A protein surface crowded with carboxylates is awkward to bind, because each charge that is covered loses water and needs a partner in its place. The TRAM domain of the ribosomal protein uS12 methylthiotransferase RimO, from Desulfitobacterium hafniense, poses this problem. Its strands and loops mix acidic side chains with arginines and scattered nonpolar groups. The binder here is an antibody Fv. All structures and binding outcomes described are computed, not measured.

Target sequence: QRWVGQTLKVLIEEALPDQRWVGRSEGDAPEIDGVVYVDSPGELEIGDFVLVKITRADSYDLMGEVVQ

Starting antibody: VH: EVQLEESGPELVKPGASVKISCKASGYDITMYAANWLRQKPGQGLEWIGWVRGGRTNYNEKFKDKATLTADTSSSIVYMHLSSLTSDDNAVYFCTRFDFIGSDAYWGEGTLLTVSS VL: DILMTQTPLSLPVSLGDQASISCRSSQSLKLKSGHNLLEWYLQKPGQSPTLLIYKASNRYSGVPDRFSGSGSGTDFTLKISRVEAEDLGVYYCFQSRYAPYTFGAGTKLEVK

Co-folded model of the target and the binder:
């Protein structure tokens, strides 16, 4: 929950069928060992970094929306 | 608050077309796909496809039956069903799945009856 | 297409019983991250389905803790520790890992 409202730089690693994405935050913070689920209005590329505003968290993972 | 409001029941003649609407409030329909599902009487659920802004993805089974569109300015998504027969009798749901988060939203369903 | 096989298709119970429903997918539903894109829904007569479990094991908001989901890859289970009257209806497993999205055929939970 401490990450909600923050913008993180996220490496996109996997695409989901409804144009949602799975990535990991760039950085070494131990509390972000899970993944970041990313919503975007447009296509993203696997291997790209995007800025993601975090909107939700569960015990291990974050969810957010592409800012830009 | 997210809400999906489907258009009301439809009674149509065989061979006609119908356009079912789903008004999405409380979120940006370019950010989340709206999905359409079919449930025939007494049967399970079938995924028809999704629409997200100007993009679509269809279950191959339905690509010649259904056309999905969105009007982002009014926040309404549509499903057009063509060449209706009694095989199309069903309840049709619009949904926003949240496969990876904690939210899921379903319309109340639109009953389609194709008369003889 | 991913085939989702639910067993049993009909599950008669007495209220207060434990219930267990199995769902098997024809391919793994696991993401590279290890999460499984498998959901459980309950549909009561005349209603839209309501979400119970997402990511195979996470309870949706407001879902009682008598519901639990488990499993990974291709084999998943929904358990209800003590069935109550409001739990009766048809349970569906659902996968969204691969298009076309597919549901199991459903399991009707009903009173003996």
């Amino acid at each position: 929950q401490r990450w909600v409202g923050q913008t993180l730089k996220v490496l996109i690693e996997e695409a989901l069928p409804d144009q949602r994405w799975v990535g990991r935050s760039e950085g070494d913070a131990p509390e972000i060992d899970g993944v970041v689920y990313v919503d975007s209005p447009g296509e993203l590329e696997i291997g790209d970094f995007v800025l993601v505003k975090i909107t939700r968290a569960d015990s291990y993972d974050l969810m957010g929306e592409v800012v830009q | 608050e997210v809400q999906l409001e489907e258009s009301g029941p439809e009674l149509v003649k065989p061979g006609a077309s119908v356009k079912i609407s789903c008004k999405a409030s409380g979120y940006d329909i370019t950010m989340y796909a709206a999905n359409w599902l079919r449930q025939k009487p007494g049967q399970g659920l079938e995924w028809i496809g999704w629409v997200r802004g100007g993009r679509t993805n269809y279950n191959e089974k339905f690509k010649d039956k259904a056309t999905l569109t969105a009007d982002t300015s009014s926040s309404i998504v549509y499903m057009h069903l063509s060449s209706l027969t009694s095989d199309d009798n069903a309840v049709y749901f619009c949904t926003r799945f949240d496969f990876i988060g904690s939210d899921a939203y379903w319309g109340e369903g639109t009953l389609l009856t194709v008369s003889s | 297409d991913i085939l989702m096989t639910q067993t049993p298709l009909s599950l008669p119970v007495s209220l207060g019983d434990q219930a267990s429903i199995s769902c098997r997918s024809s391919q793994s539903l696991k993401l590279k991250s290890g999460h499984n894109l498998l959901e459980w829904y309950l549909q009561k007569p005349g209603q839209s389905p309501t979400l119970l479990i997402y990511k195979a094991s996470n309870r949706y908001s407001g879902v009682p803790d008598r519901f639990s989901g488990s499993g990974s890859g291709t084999d998943f289970t929904l358990k209800i520790s003590r069935v109550e009257a409001e739990d009766l209806g048809v349970y569906y497993c659902f996968q969204s890992r691969y298009a076309p999205y597919t549901f199991g055929a459903g399991t009707k939970l009903e009173v003996k």

Numbering runs sequentially along each chain. Antibody positions are marked heavy or light, and all other residues belong to the target. The parent sequence is the best design so far, initially the starting antibody.

The first design changes N to Y at heavy position 57 and Y to R at light position 98. Both original residues only graze target P17. Predicted affinity stays about as it is, and the parent sequence is kept. Neither replacement finds a steady contact, suggesting that these positions are peripheral.

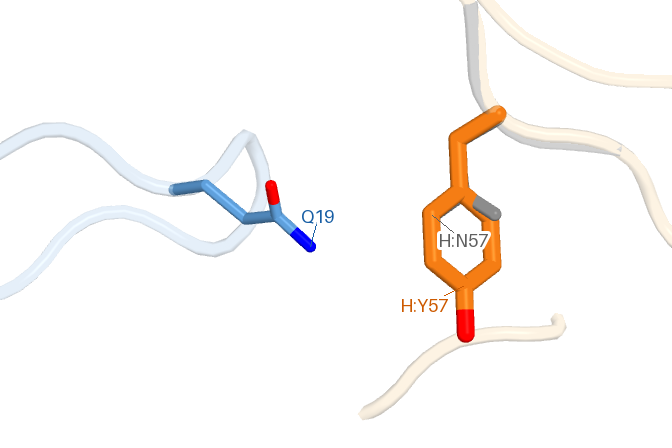
N to Y at heavy position 57 near target Q19, with the old binder laid onto the new pose; in close-ups, old side chains are gray, new ones orange and target residues blue. Throughout, dashed lines are the polar contacts of just the one model drawn; a bond that most other predictions lack is treated as absent in the text.

Next come T to R at heavy position 30 and R to F at heavy position 52. The threonine brushes S40 and P41, while the arginine hydrogen-bonds to the backbone of D18, Q19 and S40. With these in place, the target is predicted to be engaged about as well, and the parent sequence stays. Heavy R30 skims P41, heavy F52 rests against Q19, and light Y54 gains contact with D58. The lost hydrogen bonds appear dispensable or compensated.

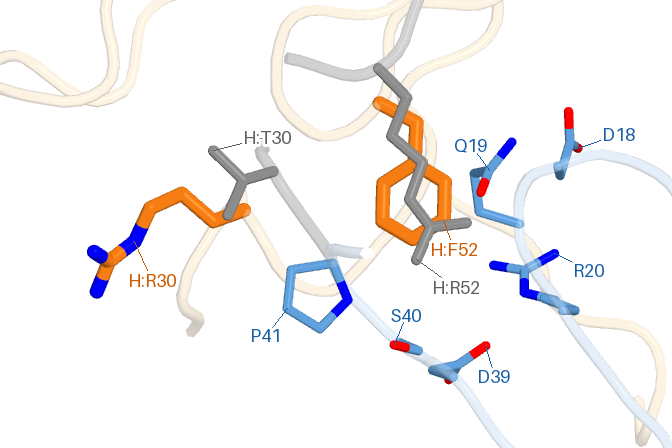
R to F at heavy position 52 and T to R at heavy position 30, with target D18, Q19 and P41.

Another design changes D to W at heavy position 103, which forms a salt bridge with R56, and L to Y at light position 31, which lies against E14. The pair reduces predicted binding and is dropped. No reliable pose emerges, so the cause could be the lost charge or the bulk of either ring.

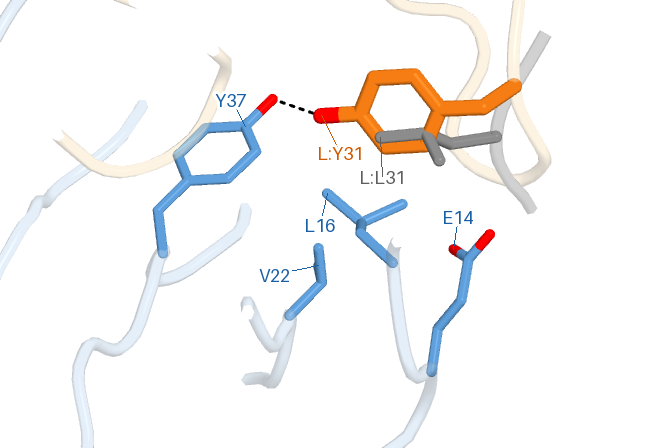
L to Y at light position 31, with target E14, L16, V22 and Y37.

The same leucine beside E14 is changed again, L to H at light position 31, along with H to Y at light position 35, which hydrogen-bonds to Y37 and D61. Predicted affinity weakens, and neither substitution is kept. The binding mode is uncertain, though a longer ring at light position 35 might fit those partners poorly.

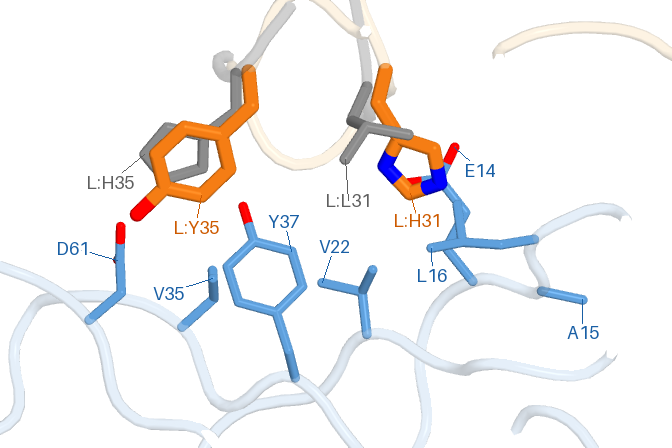
H to Y at light position 35 and L to H at light position 31, laid onto the earlier pose near target E14, Y37 and D61.

L to A at light position 31 then shortens the side chain facing E14, while Y to W at light position 98 enlarges one at the edge of P17. Modelled engagement roughly matches the parent sequence, which stands. The alanine just reaches E14 and L16, and the tryptophan still only grazes P17. Light position 31 apparently tolerates a smaller residue.

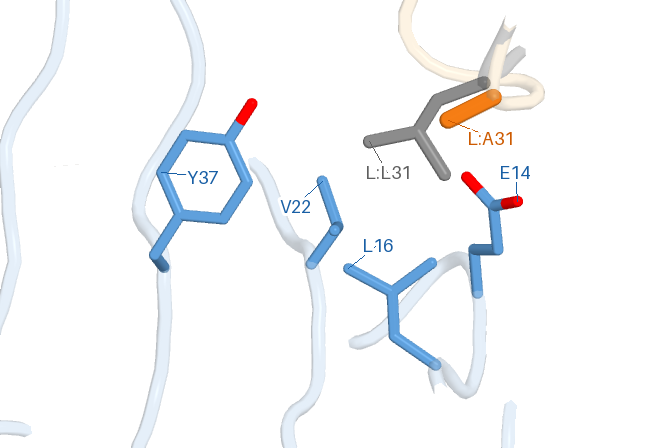
L to A at light position 31, with target E14, L16, V22 and Y37.

The next design changes I to Y at heavy position 100, which leans on Y37, and R to H at light position 97, which forms a salt bridge with E14. These substitutions scarcely alter predicted binding and are not retained. The tyrosine touches both Y37 and M63, while the histidine makes only glancing contacts. A gain at one position may offset a loss at the other.

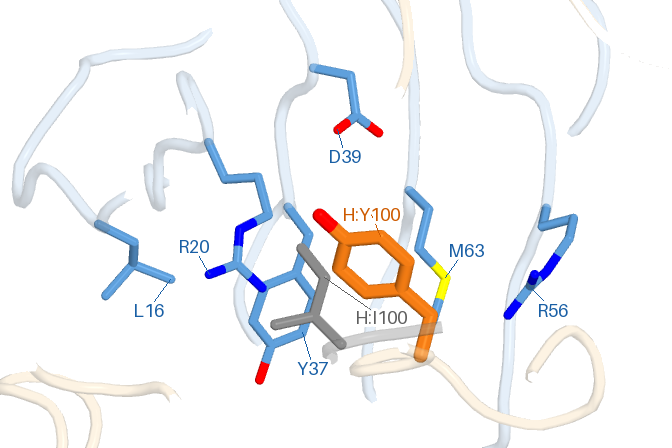
I to Y at heavy position 100, with target Y37, R56 and M63.

Y to F at heavy position 32 removes the hydroxyl from a ring lying against D39, and H to E at light position 35 replaces the partner of Y37 and D61. Expected affinity is about level, so the parent sequence remains. The phenylalanine only brushes R20 and D39, and the glutamate sits near the like charge of D61. The contacts do not explain this tolerance.

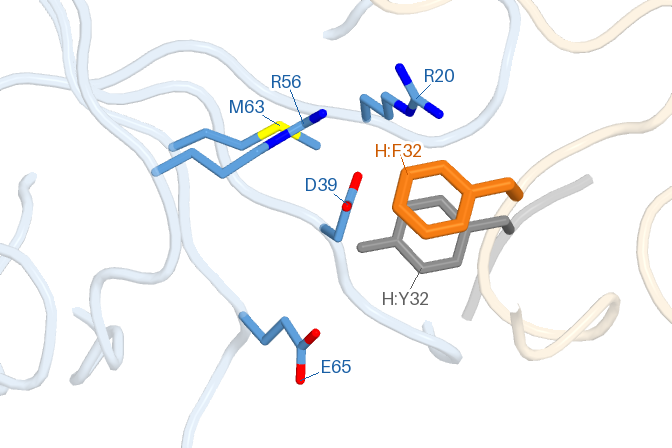
Y to F at heavy position 32, with target R20 and D39.

I to D at heavy position 100, beside Y37, is then paired with Y to L at light position 101, which rests on P17. The target is predicted to be held about as well as before, and the parent sequence is unchanged. The leucine keeps the proline contact. The aspartate touches Y37 and M63 but approaches negative D58, a cost perhaps balanced by new contacts of heavy F99 with M63 and light L31 with V22.

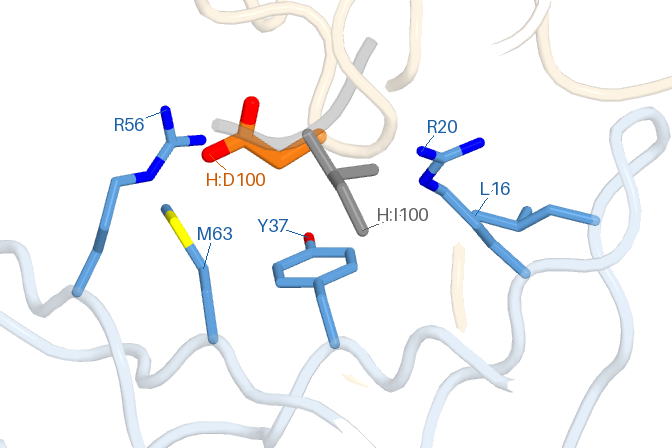
I to D at heavy position 100, with target Y37, R56 and M63.

Y to L at light position 101 recurs, now with S to R at light position 96. The tyrosine rests on P17, and the serine grazes it. The combination boosts predicted binding and becomes the parent sequence. Leucine still meets P17, a natural nonpolar match, but the arginine lies near positive R20. These contacts do not account for the gain.

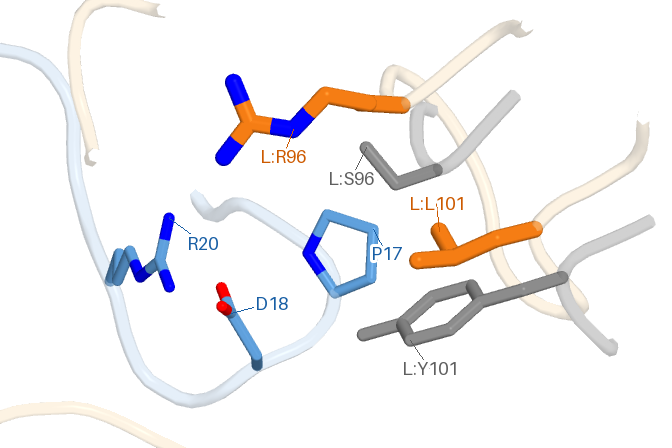
Y to L at light position 101 and S to R at light position 96, with target P17, D18 and R20.

In this parent sequence, heavy R55 lies against Q19, and heavy D103 just reaches R56. The substitutions are R to Y at heavy position 55 and D to M at heavy position 103. Predicted affinity falls sharply, and both are discarded. No dependable pose is found. Both designs replacing heavy D103 fare worse, hinting that its charge matters, although neither isolates it.

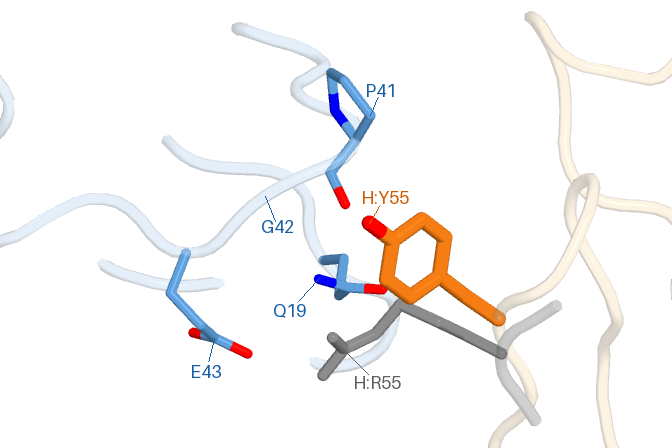
R to Y at heavy position 55, laid onto the earlier pose near target Q19, P41 and E43.

The following design changes R to S at light position 97, the salt-bridge partner of E14, and L to D at light position 101, against P17. Computed engagement is far worse than for the parent sequence, which is retained. The pose is unresolved, but removing a positive charge and adding a negative one beside a proline plausibly suits this acidic surface badly.

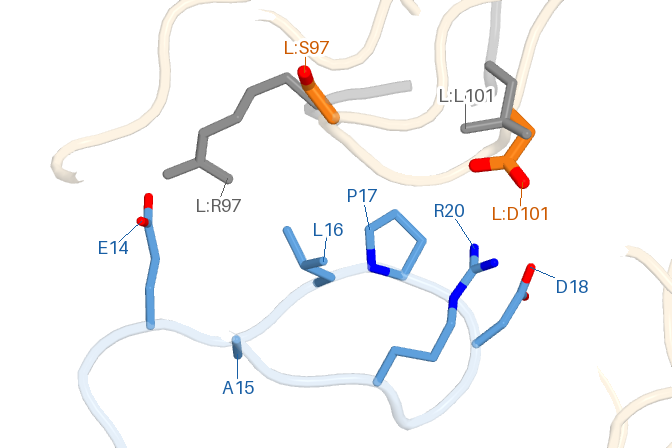
R to S at light position 97 and L to D at light position 101, with target E14, P17 and D18.

M to L at heavy position 31, which touches E65, accompanies R to V at heavy position 52, which now bonds to D39 and the backbone of Q19 and S40. Predicted binding hardly moves, and neither is adopted. The leucine spreads across D39, S40, P41 and E65, the valine meets Q19, and heavy Y32 gains a hydrogen bond to E65. Again, other contacts seem able to cover for this arginine.

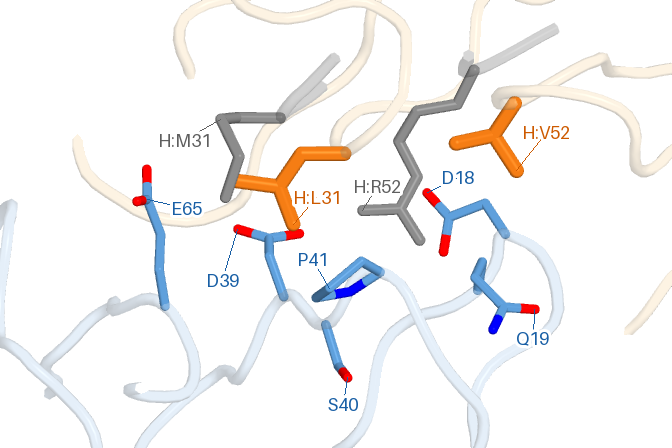
M to L at heavy position 31 and R to V at heavy position 52, with target Q19, D39 and E65.

Next, N to K at light position 58, which has no steady contact, joins R to L at light position 97, the partner of E14. Expected affinity weakens, so the parent sequence stays. No trustworthy pose results. Loss of the salt bridge is a reasonable suspect, though the earlier histidine design shows that arginine is not always required.

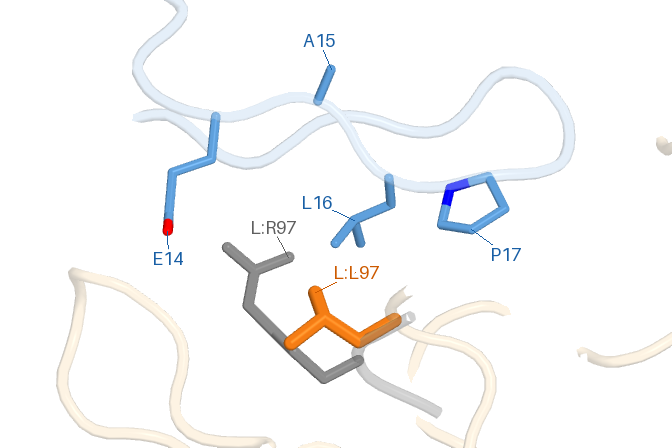
R to L at light position 97, with target E14, A15, L16 and P17.

Another design combines N to G at heavy position 57, at the fringe of P17, with H to Q at light position 35, which now touches V35 and hydrogen-bonds to Y37. The target is predicted to be engaged better, and this becomes the parent sequence. The glycine makes no steady contact, while the glutamine keeps V35 and hydrogen-bonds to D61. Elsewhere, heavy Y32 bonds to E65 and heavy D98 pairs with R20. A neutral amide suits a carboxylate, but the gain cannot be assigned to either substitution alone.

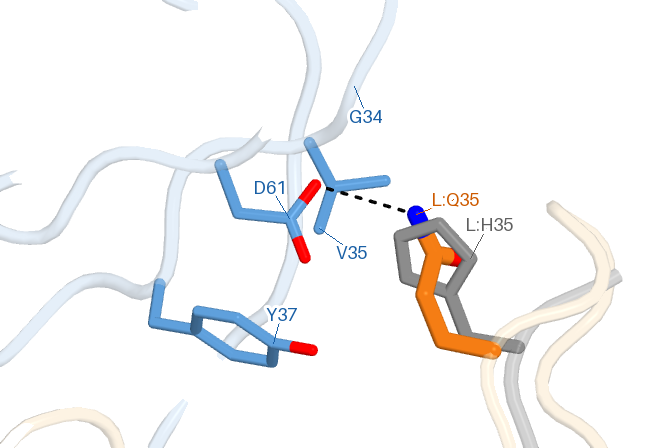
H to Q at light position 35, with target V35, Y37 and D61.

I to F at heavy position 100 is then combined with L to F at light position 31. The isoleucine lies along R56, A57, D58 and M63, and the leucine touches E14, V22 and Y37. Predicted binding is reduced, and both are set aside. The heavy-chain ring adds Y37, D61 and L62, and the light-chain ring reaches L16 and V35, but light K32 loses its backbone hydrogen bond to E14. Extra bulk may displace that loop.

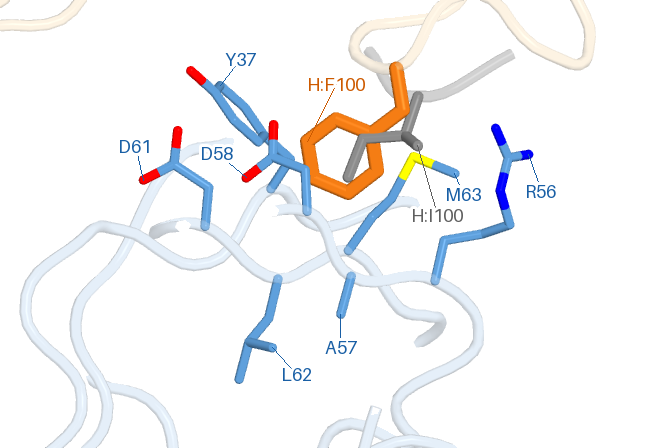
I to F at heavy position 100, with target Y37, R56, D58, D61 and M63.

The same isoleucine along R56 to D58 is changed again, I to N at heavy position 100, with A to S at heavy position 33, which grazes D18. Predicted affinity improves, and both enter the parent sequence. The serine hydrogen-bonds to D18, and the asparagine bonds to D58 and D61 while touching Y37. Heavy Y32 gains a bond to R56, though heavy M31 leaves D39, S40 and P41. Small neutral donors probably help by satisfying carboxylates without crowding them.

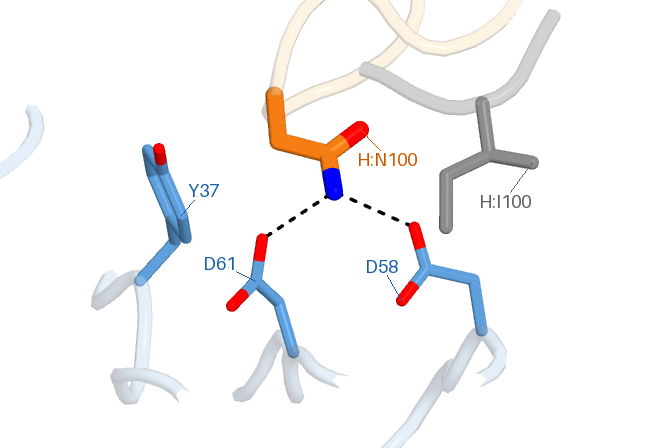
I to N at heavy position 100, with target Y37, D58 and D61 and the old binder laid onto the new pose.

Y to V at heavy position 32 replaces that partner of R56, and W to A at heavy position 50 replaces a ring lying over D18 and Q19. Modelled engagement is far worse, and neither is kept. The valine merely brushes R20 and D39, and the alanine hardly reaches D18. The salt bridges from heavy R52 to D18 and heavy R55 to D39 also vanish. One or both rings likely support the surrounding polar network.

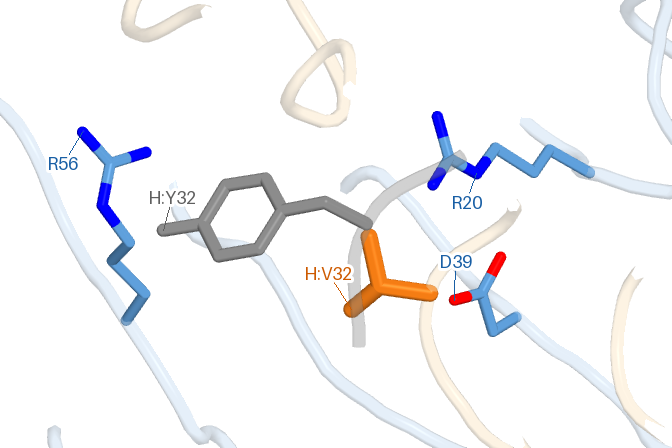
Y to V at heavy position 32, with target R20, D39 and R56.

The best design overall carries A to S at heavy position 33, N to G at heavy position 57 and I to N at heavy position 100, with H to Q at light position 35, S to R at light position 96 and Y to L at light position 101. Its interface is confidently modelled, and it is predicted to bind far better than the starting antibody.

Final antibody: VH: EVQLEESGPELVKPGASVKISCKASGYDITMYSANWLRQKPGQGLEWIGWVRGGRTGYNEKFKDKATLTADTSSSIVYMHLSSLTSDDNAVYFCTRFDFNGSDAYWGEGTLLTVSS VL: DILMTQTPLSLPVSLGDQASISCRSSQSLKLKSGQNLLEWYLQKPGQSPTLLIYKASNRYSGVPDRFSGSGSGTDFTLKISRVEAEDLGVYYCFQRRYAPLTFGAGTKLEVK

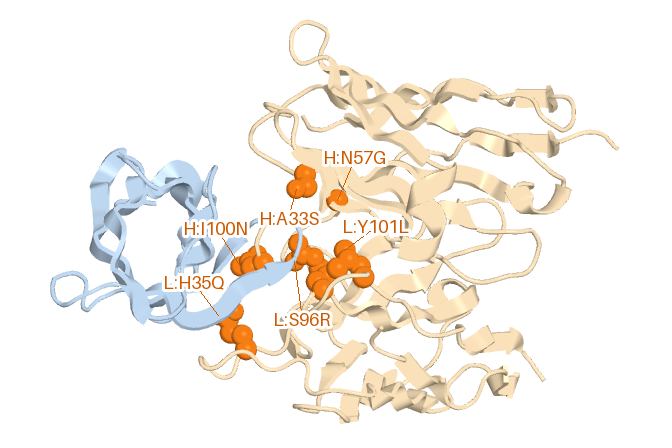
The final complex, with the target pale blue, the binder pale orange and side chains that differ from the start as orange spheres.

The predictions favor small, neutral hydrogen-bond donors facing the target's aspartates: heavy S33 at D18, heavy N100 at D58 and D61, and light Q35 at D61. Positive partners complete this network, with light R97 at E14, light K55 at D61, and heavy R55 and the more replaceable heavy R52 at D39. The favored aromatic contacts are heavy Y32 against R56, heavy W50 over D18 and Q19, and heavy F99 across Y37, L62 and M63, while nonpolar light L101 covers P17.

Because substitutions come in pairs, the cautions are inferences. The predictions disfavor rings at light position 31, a carboxylate at light position 101, serine or leucine at light position 97, nonpolar replacements for heavy D103, and shrinking heavy Y32 and W50 together. On this surface, they favor matching polar partners over simply covering more area.